Reading the interface of a nanobody against a bacterial phosphatidylethanolamine-binding protein

The target is a bacterial phosphatidylethanolamine-binding protein: MTIKSPAFEQNQSIPVLYTCEGDDINPSLVFSDIPENTKSLALIMSDPDAPRGTFTHWLIWNISPELTEIEENEWPEGAEQGLNDGGSLGYMGPCPGQGIHHYHFTLYALSKKLDVNSNIKKEGLEREIETCLIEKAELMGLYRRQN

The starting binder is a nanobody: QVQLQESGGGLVQAGGSLRLSCAASERILSFAAMGWFRQGPGKEREFAAAITIFYGKTYYADSVKGRFTISRDNDKNTVYLQMNSLKPDDTAVYYCAASLENLGPKYREPKYADYWGQGTQVTVSS

Predicted complex (target, then binder):
């Protein structure tokens, strides 16, 4: 299983469009080689370099295993989004205070659909994922504030 | 249940100013964005301005850019629209709106707003 973006390569800079200095929208993400017995996908975007501990930028789950792409500024029909650490639902783009931060997009293939509420935090979602995890894959992008 | 309450509308002469307020029944940090739409006589509801709550980024319709300023006060759970250099074409019912999700450019589209206020009338006389 792989996760890639047409907008940036593994270990490369995330374009400004997808950040607080741009439109603050999710990039397009492409999934490949999804395990055959997958019943749902989940995605967690996080920044472990944030000064108060890991900052959760995006929680999304119950993505169809037949889905091969999340399009730019979209989320899939039937998928559920949780609260980012800014307090809103869905994607919150990179906005590091200082230095280069590492933004991890972790894709999880699950053997079941999850029954959790939208108030779930990253740690709680990870615990639910661990009960039914088939495979995980990661895409990492970099960002430094330009202004 | 989230409630949005507009105030500050009224009658003003062309070239004048008004300040609209939108008070939320919950902490506005619970929203990704808040903003203002307007509906003039015989017209469809159109976007005027929006502000992202966490980052404070502002967006304006071309028709109001440079004349209107949107701002927020998180402590008062309130968003403001300062309207200067008002024109008769600014006559409309002004609606406060809030969105739970980050919408980017979609803040301009009424169908993506999750909550609406009741509206406040602004009338600009020539």
């Amino acid at each position: 299983m792989t996760i890639k973006s047409p907008a940036f390569e593994q270990n490369q800079s995330i374009p400004v469009l997808y950040t607080c200095e741009g439109d603050d929208i999710n990039p397009s993400l492409v999934f490949s080689d999804i395990p055959e017995n997958t019943k749902s996908l989940a995605l967690i975007m996080s920044d472990p370099d944030a000064p108060r501990g890991t900052f959760t930028h995006w929680l999304i789950w119950n993505i169809s295993p037949e889905l091969t792409e999340i399009e730019e500024n979209e989320w899939p029909e039937g998928a559920e989004q949780g609260l980012n650490d800014g307090g809103s639902l869905g994607y919150m783009g990179p906005c590091p205070g200082q230095g280069i931060h590492h933004y991890h997009f972790t894709l999880y293939a699950l053997s079941k659909k999850l029954d959790v509420n939208s108030n779930i935090k990253k740690e709680g979602l990870e615990r639910e994922i661990e009960t039914c995890l088939i495979e995980k894959a990661e895409l990492m992008g970099l960002y430094r504030r330009q202004n | 249940q989230v409630q949005l309450q507009e105030s500050g509308g009224g009658l003003v002469q062309a070239g004048g100013s008004l300040r609209l307020s939108c008070a939320a029944s919950e902490r506005i940090l619970s929203f990704a964005a808040m903003g203002w739409f307007r509906q003039g006589p015989g017209k469809e509801r159109e976007f005027a301005a929006a502000i992202t709550i966490f980052y404070g980024k502002t967006y304006y319709a071309d028709s109001v850019k440079g004349r209107f300023t949107i701002s927020r006060d998180n402590d008062k759970n309130t968003v403001y629209l300062q309207m200067n250099s008002l024109k008769p074409d600014d006559t409309a019912v002004y609606y406060c709106a809030a969105s739970l999700e980050n919408l980017g450019p979609k803040y301009r589209e009424p169908k993506y707003a999750d909550y609406w206020g009741q509206g406040t009338q602004v009338t600009v006389s020539s």

The site consists mostly of target loops: Cys20 to Ile25, which is rich in acidic residues, Asn73 to Trp75, and a stretch from Gln81 to Cys95 that includes the nonpolar Leu89 and Met92. The nanobody meets them with its CDR2 and CDR3 loops. Numbering runs sequentially along each chain and follows no antibody scheme.

All structures and outcomes here are predictions from a model, and none has been checked in the laboratory. Each trial mutates the incumbent, the best design so far, and is compared with it.

Q: Binder Phe54 rests against target Gly86 and Met92, while Lys57 hydrogen-bonds to the backbone of target Gly22. What does p.Phe54Ser/p.Lys57Tyr do?

A: It ranks worse, and the model cannot place the binder with confidence. Losing either the nonpolar ring or the lysine's hydrogen bond could be responsible.

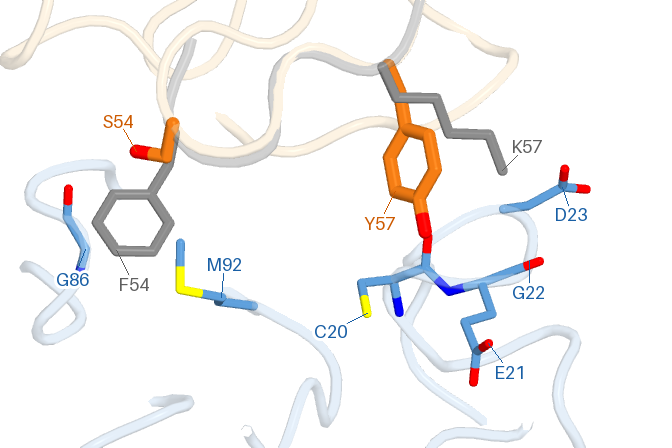
The p.Phe54Ser/p.Lys57Tyr variant is laid onto the incumbent's pose, with old side chains gray, new ones orange, and target residues, including Gly22, Gly86 and Met92, blue. Here and below, any dashes link polar atoms that lie close in one sampled model; a bond that most other predictions lack is treated as absent in the text.

Q: Binder Tyr55 lies against target Cys20, Asp24, Met92 and Cys95 and hydrogen-bonds to the Gly93 backbone. Binder Tyr59 only grazes target Gly22 and Asp23. How does p.Tyr55Gln/p.Tyr59Arg fare?

A: The pair is expected to hurt. No reliable pose emerges. Tyr55 has more to lose, though the two mutations are not separated.

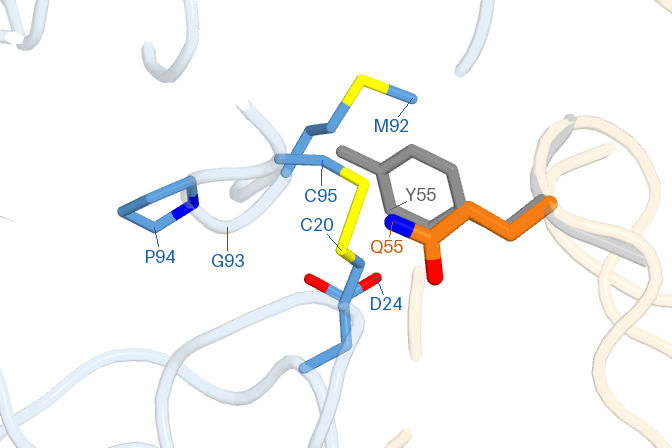
The p.Tyr55Gln mutation is overlaid on the incumbent's pose near target Cys20, Asp24, Met92 and Cys95.

Q: Binder Leu100 meets target Leu89 through both packing and a hydrogen bond between their backbones. What follows from p.Leu100Tyr?

A: The modelled interaction gets weaker, and the binder's position becomes uncertain. Tyrosine offers the same backbone groups, so its bulkier side chain is the likely problem.

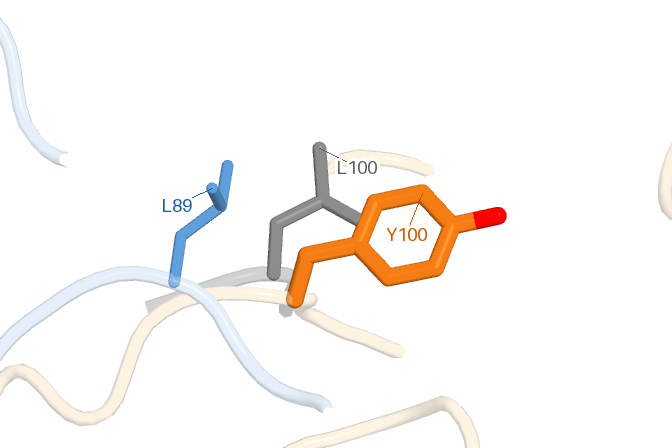
The p.Leu100Tyr mutation is shown beside target Leu89.

Q: Binder Ala32, in CDR1, brushes target Ser88, and Phe54 covers target Gly86 and Met92. What about p.Ala32Glu/p.Phe54Ile?

A: This variant is less likely to bind, by the model, and yields no dependable contacts. Either the added charge or the exchange of a flat ring for a branched chain might be at fault.

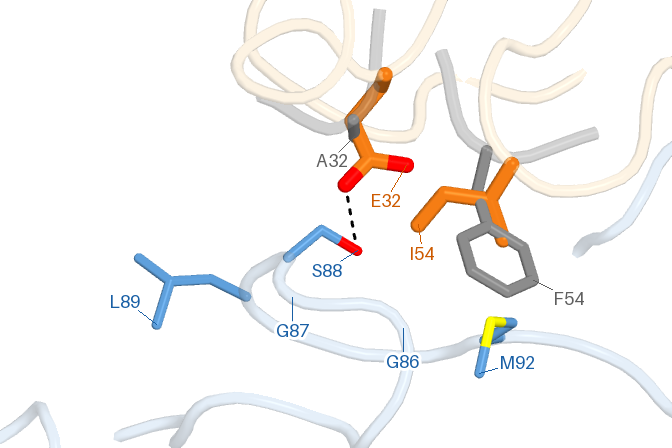
The p.Ala32Glu/p.Phe54Ile pair appears with target Gly86, Ser88 and Met92.

Q: The mutation p.Tyr55Phe keeps the ring that lies against target Cys20, Asp24, Met92 and Cys95, but removes its hydroxyl. Does that matter?

A: Yes, it ranks worse, with no trustworthy pose. This suggests that the position needs a polar group, probably for the hydrogen bond to the target's Gly93 backbone.

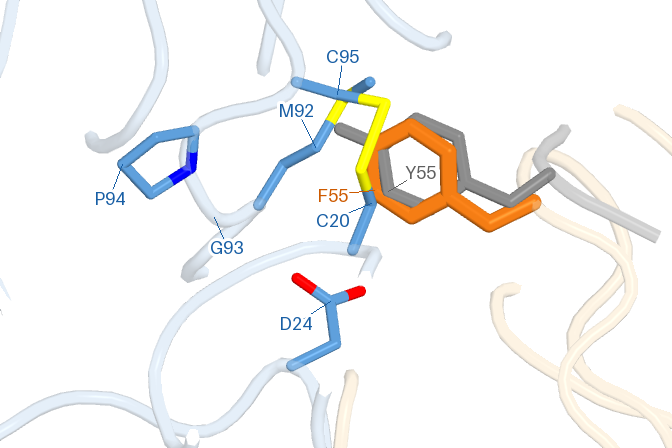
The p.Tyr55Phe mutation is drawn among target Cys20, Asp24, Met92, Gly93 and Cys95.

Q: Binder Asn102 hydrogen-bonds to the target's Asp24 side chain and to the backbones of Asp24 and Tyr91. How does p.Asn102His compare?

A: It is expected to hurt, and the model settles on no clear arrangement. Histidine can also form hydrogen bonds, but its ring may not fit where the compact amide does.

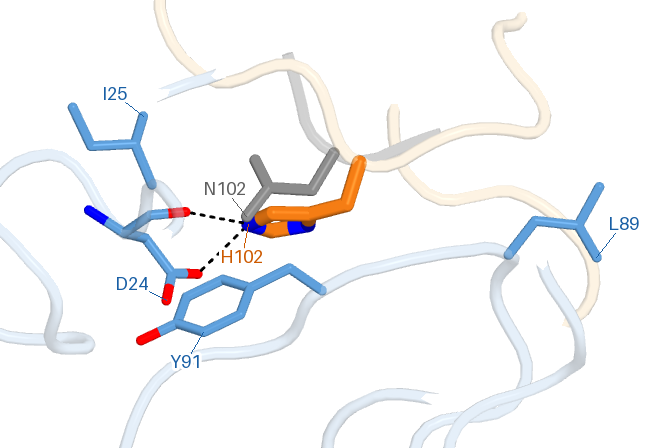
The p.Asn102His mutation is shown with target Asp24, Ile25, Leu89 and Tyr91.

Q: Binder Tyr55 reaches the target patch around Met92 and Gly93, while Pro105 skims target Asp23, Ile25 and Asn73. What comes of p.Tyr55Val/p.Pro105Asn?

A: The design ranks worse and cannot be placed reliably. Valine is short and has no polar tip, and replacing proline may also loosen CDR3.

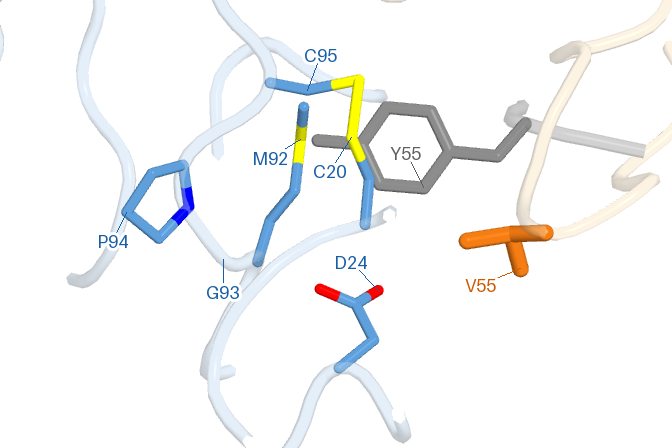
The p.Tyr55Val mutation appears near target Cys20, Met92, Gly93 and Cys95.

Q: Suppose p.Lys57Ser/p.Pro105His replaces both the lysine bonded to target Gly22 and the proline near target Asp23, Ile25 and Asn73. What happens?

A: The modelled interaction weakens. Without a dependable pose, the contacts cannot show whether the shorter serine or the larger histidine is responsible.

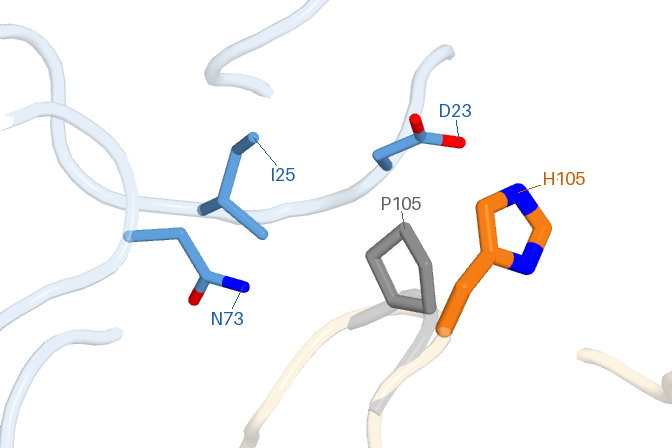
The p.Pro105His mutation is overlaid on the incumbent's pose beside target Asp23, Ile25 and Asn73.

Q: Binder Lys57 bonds to the target's Gly22 backbone, whereas binder Glu109 has no lasting contact. Both charges are kept in p.Lys57Arg/p.Glu109Asp. How does it rank?

A: It ranks worse, and its placement is uncertain. Charge alone is apparently not enough for at least one of these positions.

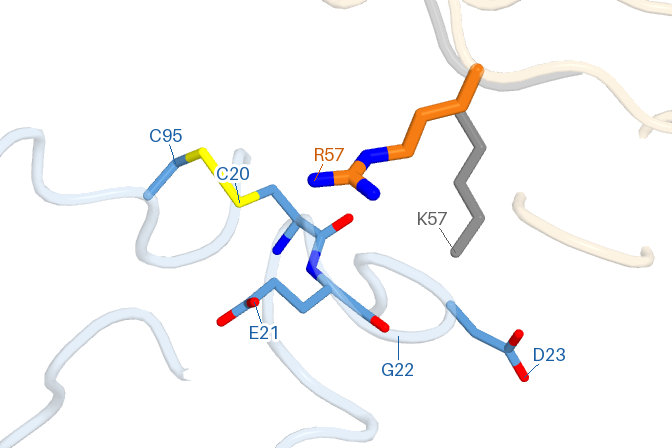
The p.Lys57Arg mutation is laid onto the incumbent's pose near target Cys20, Glu21, Gly22 and Asp23.

Q: What if p.Phe54Leu alone replaces the ring over target Gly86 and Met92?

A: Binding becomes less likely, by the model, and no convincing pose is found. Leucine is also nonpolar, so the ring's size or flatness probably matters. That fits the earlier serine and isoleucine variants too.

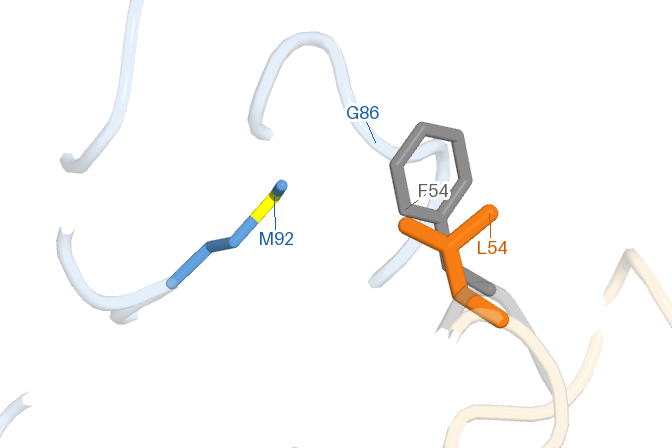
The p.Phe54Leu mutation is shown against target Gly86 and Met92.

Q: The incumbent is still the starting design. Its Glu101 lies against target Trp75 and Leu89, and its Gly104 lightly touches target Asp23 and Ile25. What does p.Glu101Tyr/p.Gly104Trp do?

A: The modelled interaction gets stronger, and both mutations enter the new incumbent. Tyr101 keeps the same neighbours, while Trp104 presses against target Asp23. A hydrogen bond to target Asn73 now comes from the backbone of Trp104 in place of binder Leu103. A ring plausibly suits Trp75 and Leu89 better than a carboxylate does, and tryptophan adds contact surface, but neither mutation can be credited alone.

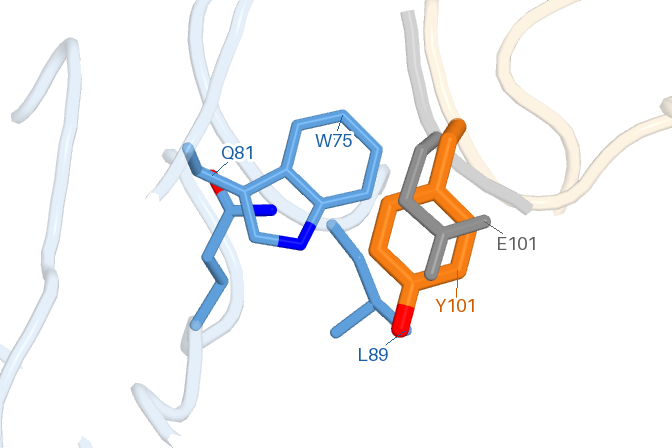
The p.Glu101Tyr mutation appears with target Trp75, Gln81 and Leu89.

Q: In this incumbent, Phe31 grazes target Ser88, and Tyr55 rests on target Cys20, Met92 and Cys95 while bonding to the Gly93 backbone. How does p.Phe31Leu/p.Tyr55Arg fare?

A: It ranks worse and is set aside. Arg55 keeps those contacts and adds a salt bridge to target Asp24, Lys57 gains a hydrogen bond to the target's Cys20 backbone, and Leu31 still grazes Ser88. These contacts do not explain the decline.

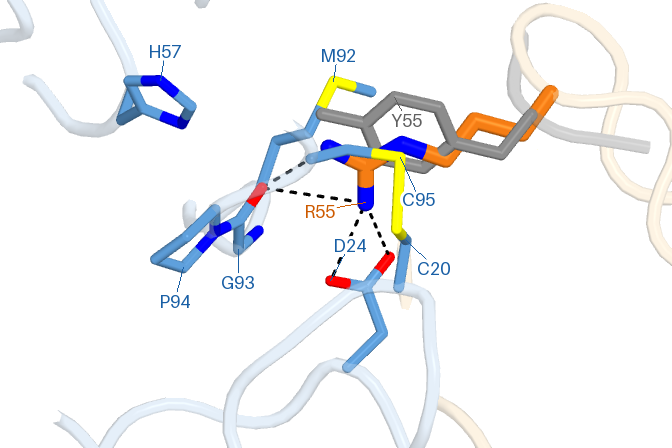
The p.Tyr55Arg mutation is drawn with target Cys20, Asp24, Met92, Gly93 and Cys95.

Q: Binder Leu103 now leans on target Trp75. What is the effect of p.Leu103Gly?

A: It is expected to hurt, so the incumbent stays. Gly103 only skims target Asp23, Asp24, Ile25 and Asn73. Binder Asn102 gains packing against target Tyr91 but loses its hydrogen bonds to Asp24. Giving up the leucine's contact with Trp75 is a plausible cost.

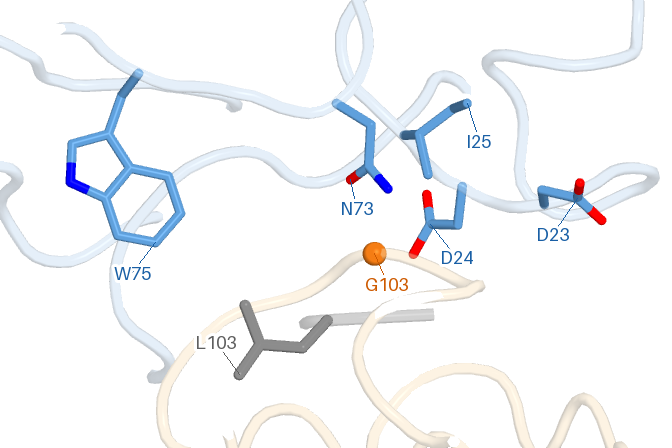
The p.Leu103Gly mutation is shown near target Asp24, Ile25, Asn73 and Trp75.

Q: Binder Lys106 forms a salt bridge with target Glu74 and a hydrogen bond to the Asn73 backbone, while Leu103 touches target Trp75. What about p.Leu103Gly/p.Lys106Arg?

A: The pair ranks far better and is carried forward. Arg106 keeps the Asn73 bond and lies against Trp75, without the salt bridge. Gly103 makes only slight contact. Binder Lys57 gains hydrogen bonds to the target's Cys20 and Glu21 backbones, Asn102 trades its bonds to target Asp24 for bonding to Ser88, and Tyr55 loses its bond to target Gly93.

Only Arg106 distinguishes this variant from the previous one, so it earns the credit when Gly103 is present. Its flat guanidinium group may cover the tryptophan that leucine leaves exposed. Whether it needs the glycine is untested.

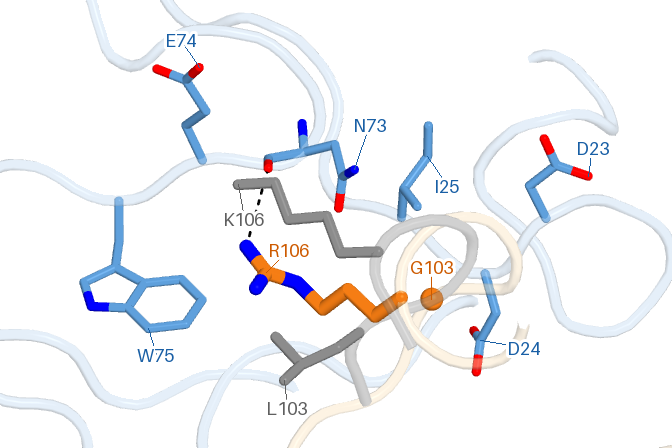
The p.Leu103Gly/p.Lys106Arg pair appears with target Asp23, Asn73, Glu74 and Trp75.

Q: Binder Tyr55 now rests on target Cys20, Met92 and Cys95 without bonding to Gly93. What does p.Tyr55Arg do here?

A: It is expected to help, and it joins the incumbent. Arg55 keeps the packing, restores the Gly93 backbone bond and forms a salt bridge with target Asp24. Meanwhile Lys57 loses its bond to target Glu21, and Asn102 its packing against Asp24. A long chain with a positive, hydrogen-bonding tip seems to suit this patch. The earlier decline with Arg55 could reflect either the accompanying Leu31 or the different CDR3.

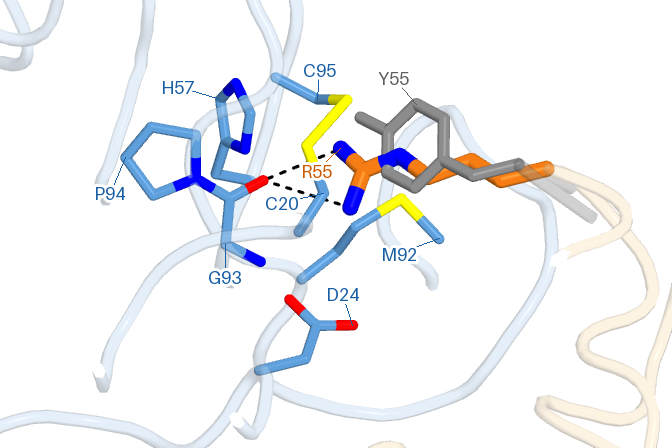
The p.Tyr55Arg mutation is shown among target Cys20, Asp24, Met92, Gly93 and Cys95.

The best design overall carries p.Tyr55Arg/p.Glu101Tyr/p.Leu103Gly/p.Gly104Trp/p.Lys106Arg. It ranks far better than the start and has a confidently predicted interface. Its sequence is: QVQLQESGGGLVQAGGSLRLSCAASERILSFAAMGWFRQGPGKEREFAAAITIFRGKTYYADSVKGRFTISRDNDKNTVYLQMNSLKPDDTAVYYCAASLYNGWPRYREPKYADYWGQGTQVTVSS

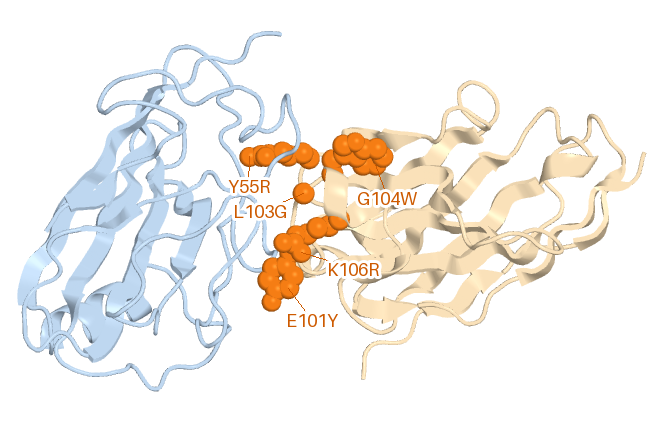
The whole final complex shows the target in pale blue and the binder in pale orange, with side chains that differ from the start as orange spheres.

In CDR2, the predictions favor an aromatic Phe54 against target Phe55, Gly86 and Met92. Binder position 55 does best with a long side chain that both packs and donates a hydrogen bond to target Gly93, and in the final setting arginine also pairs with target Asp24. Binder Lys57 bonds to the target backbone, though it is never mutated alone.

In CDR3, they favor Leu100 against target Leu89 and a compact, polar Asn102 bonding to target Ser88 and Tyr91. Broad, flat groups suit target Trp75, as supplied by Tyr101 and Arg106. Binder Trp104, introduced together with Tyr101, joins Pro105 in covering target Asp23.

The predictions argue against smaller side chains at binder position 54, purely nonpolar or short ones at 55, tyrosine at 100, histidine at 102, and glycine at 103 without Arg106. They also favor retesting a mutation in new company, since Gly103 and Arg55 each appear in both a worse and a better design.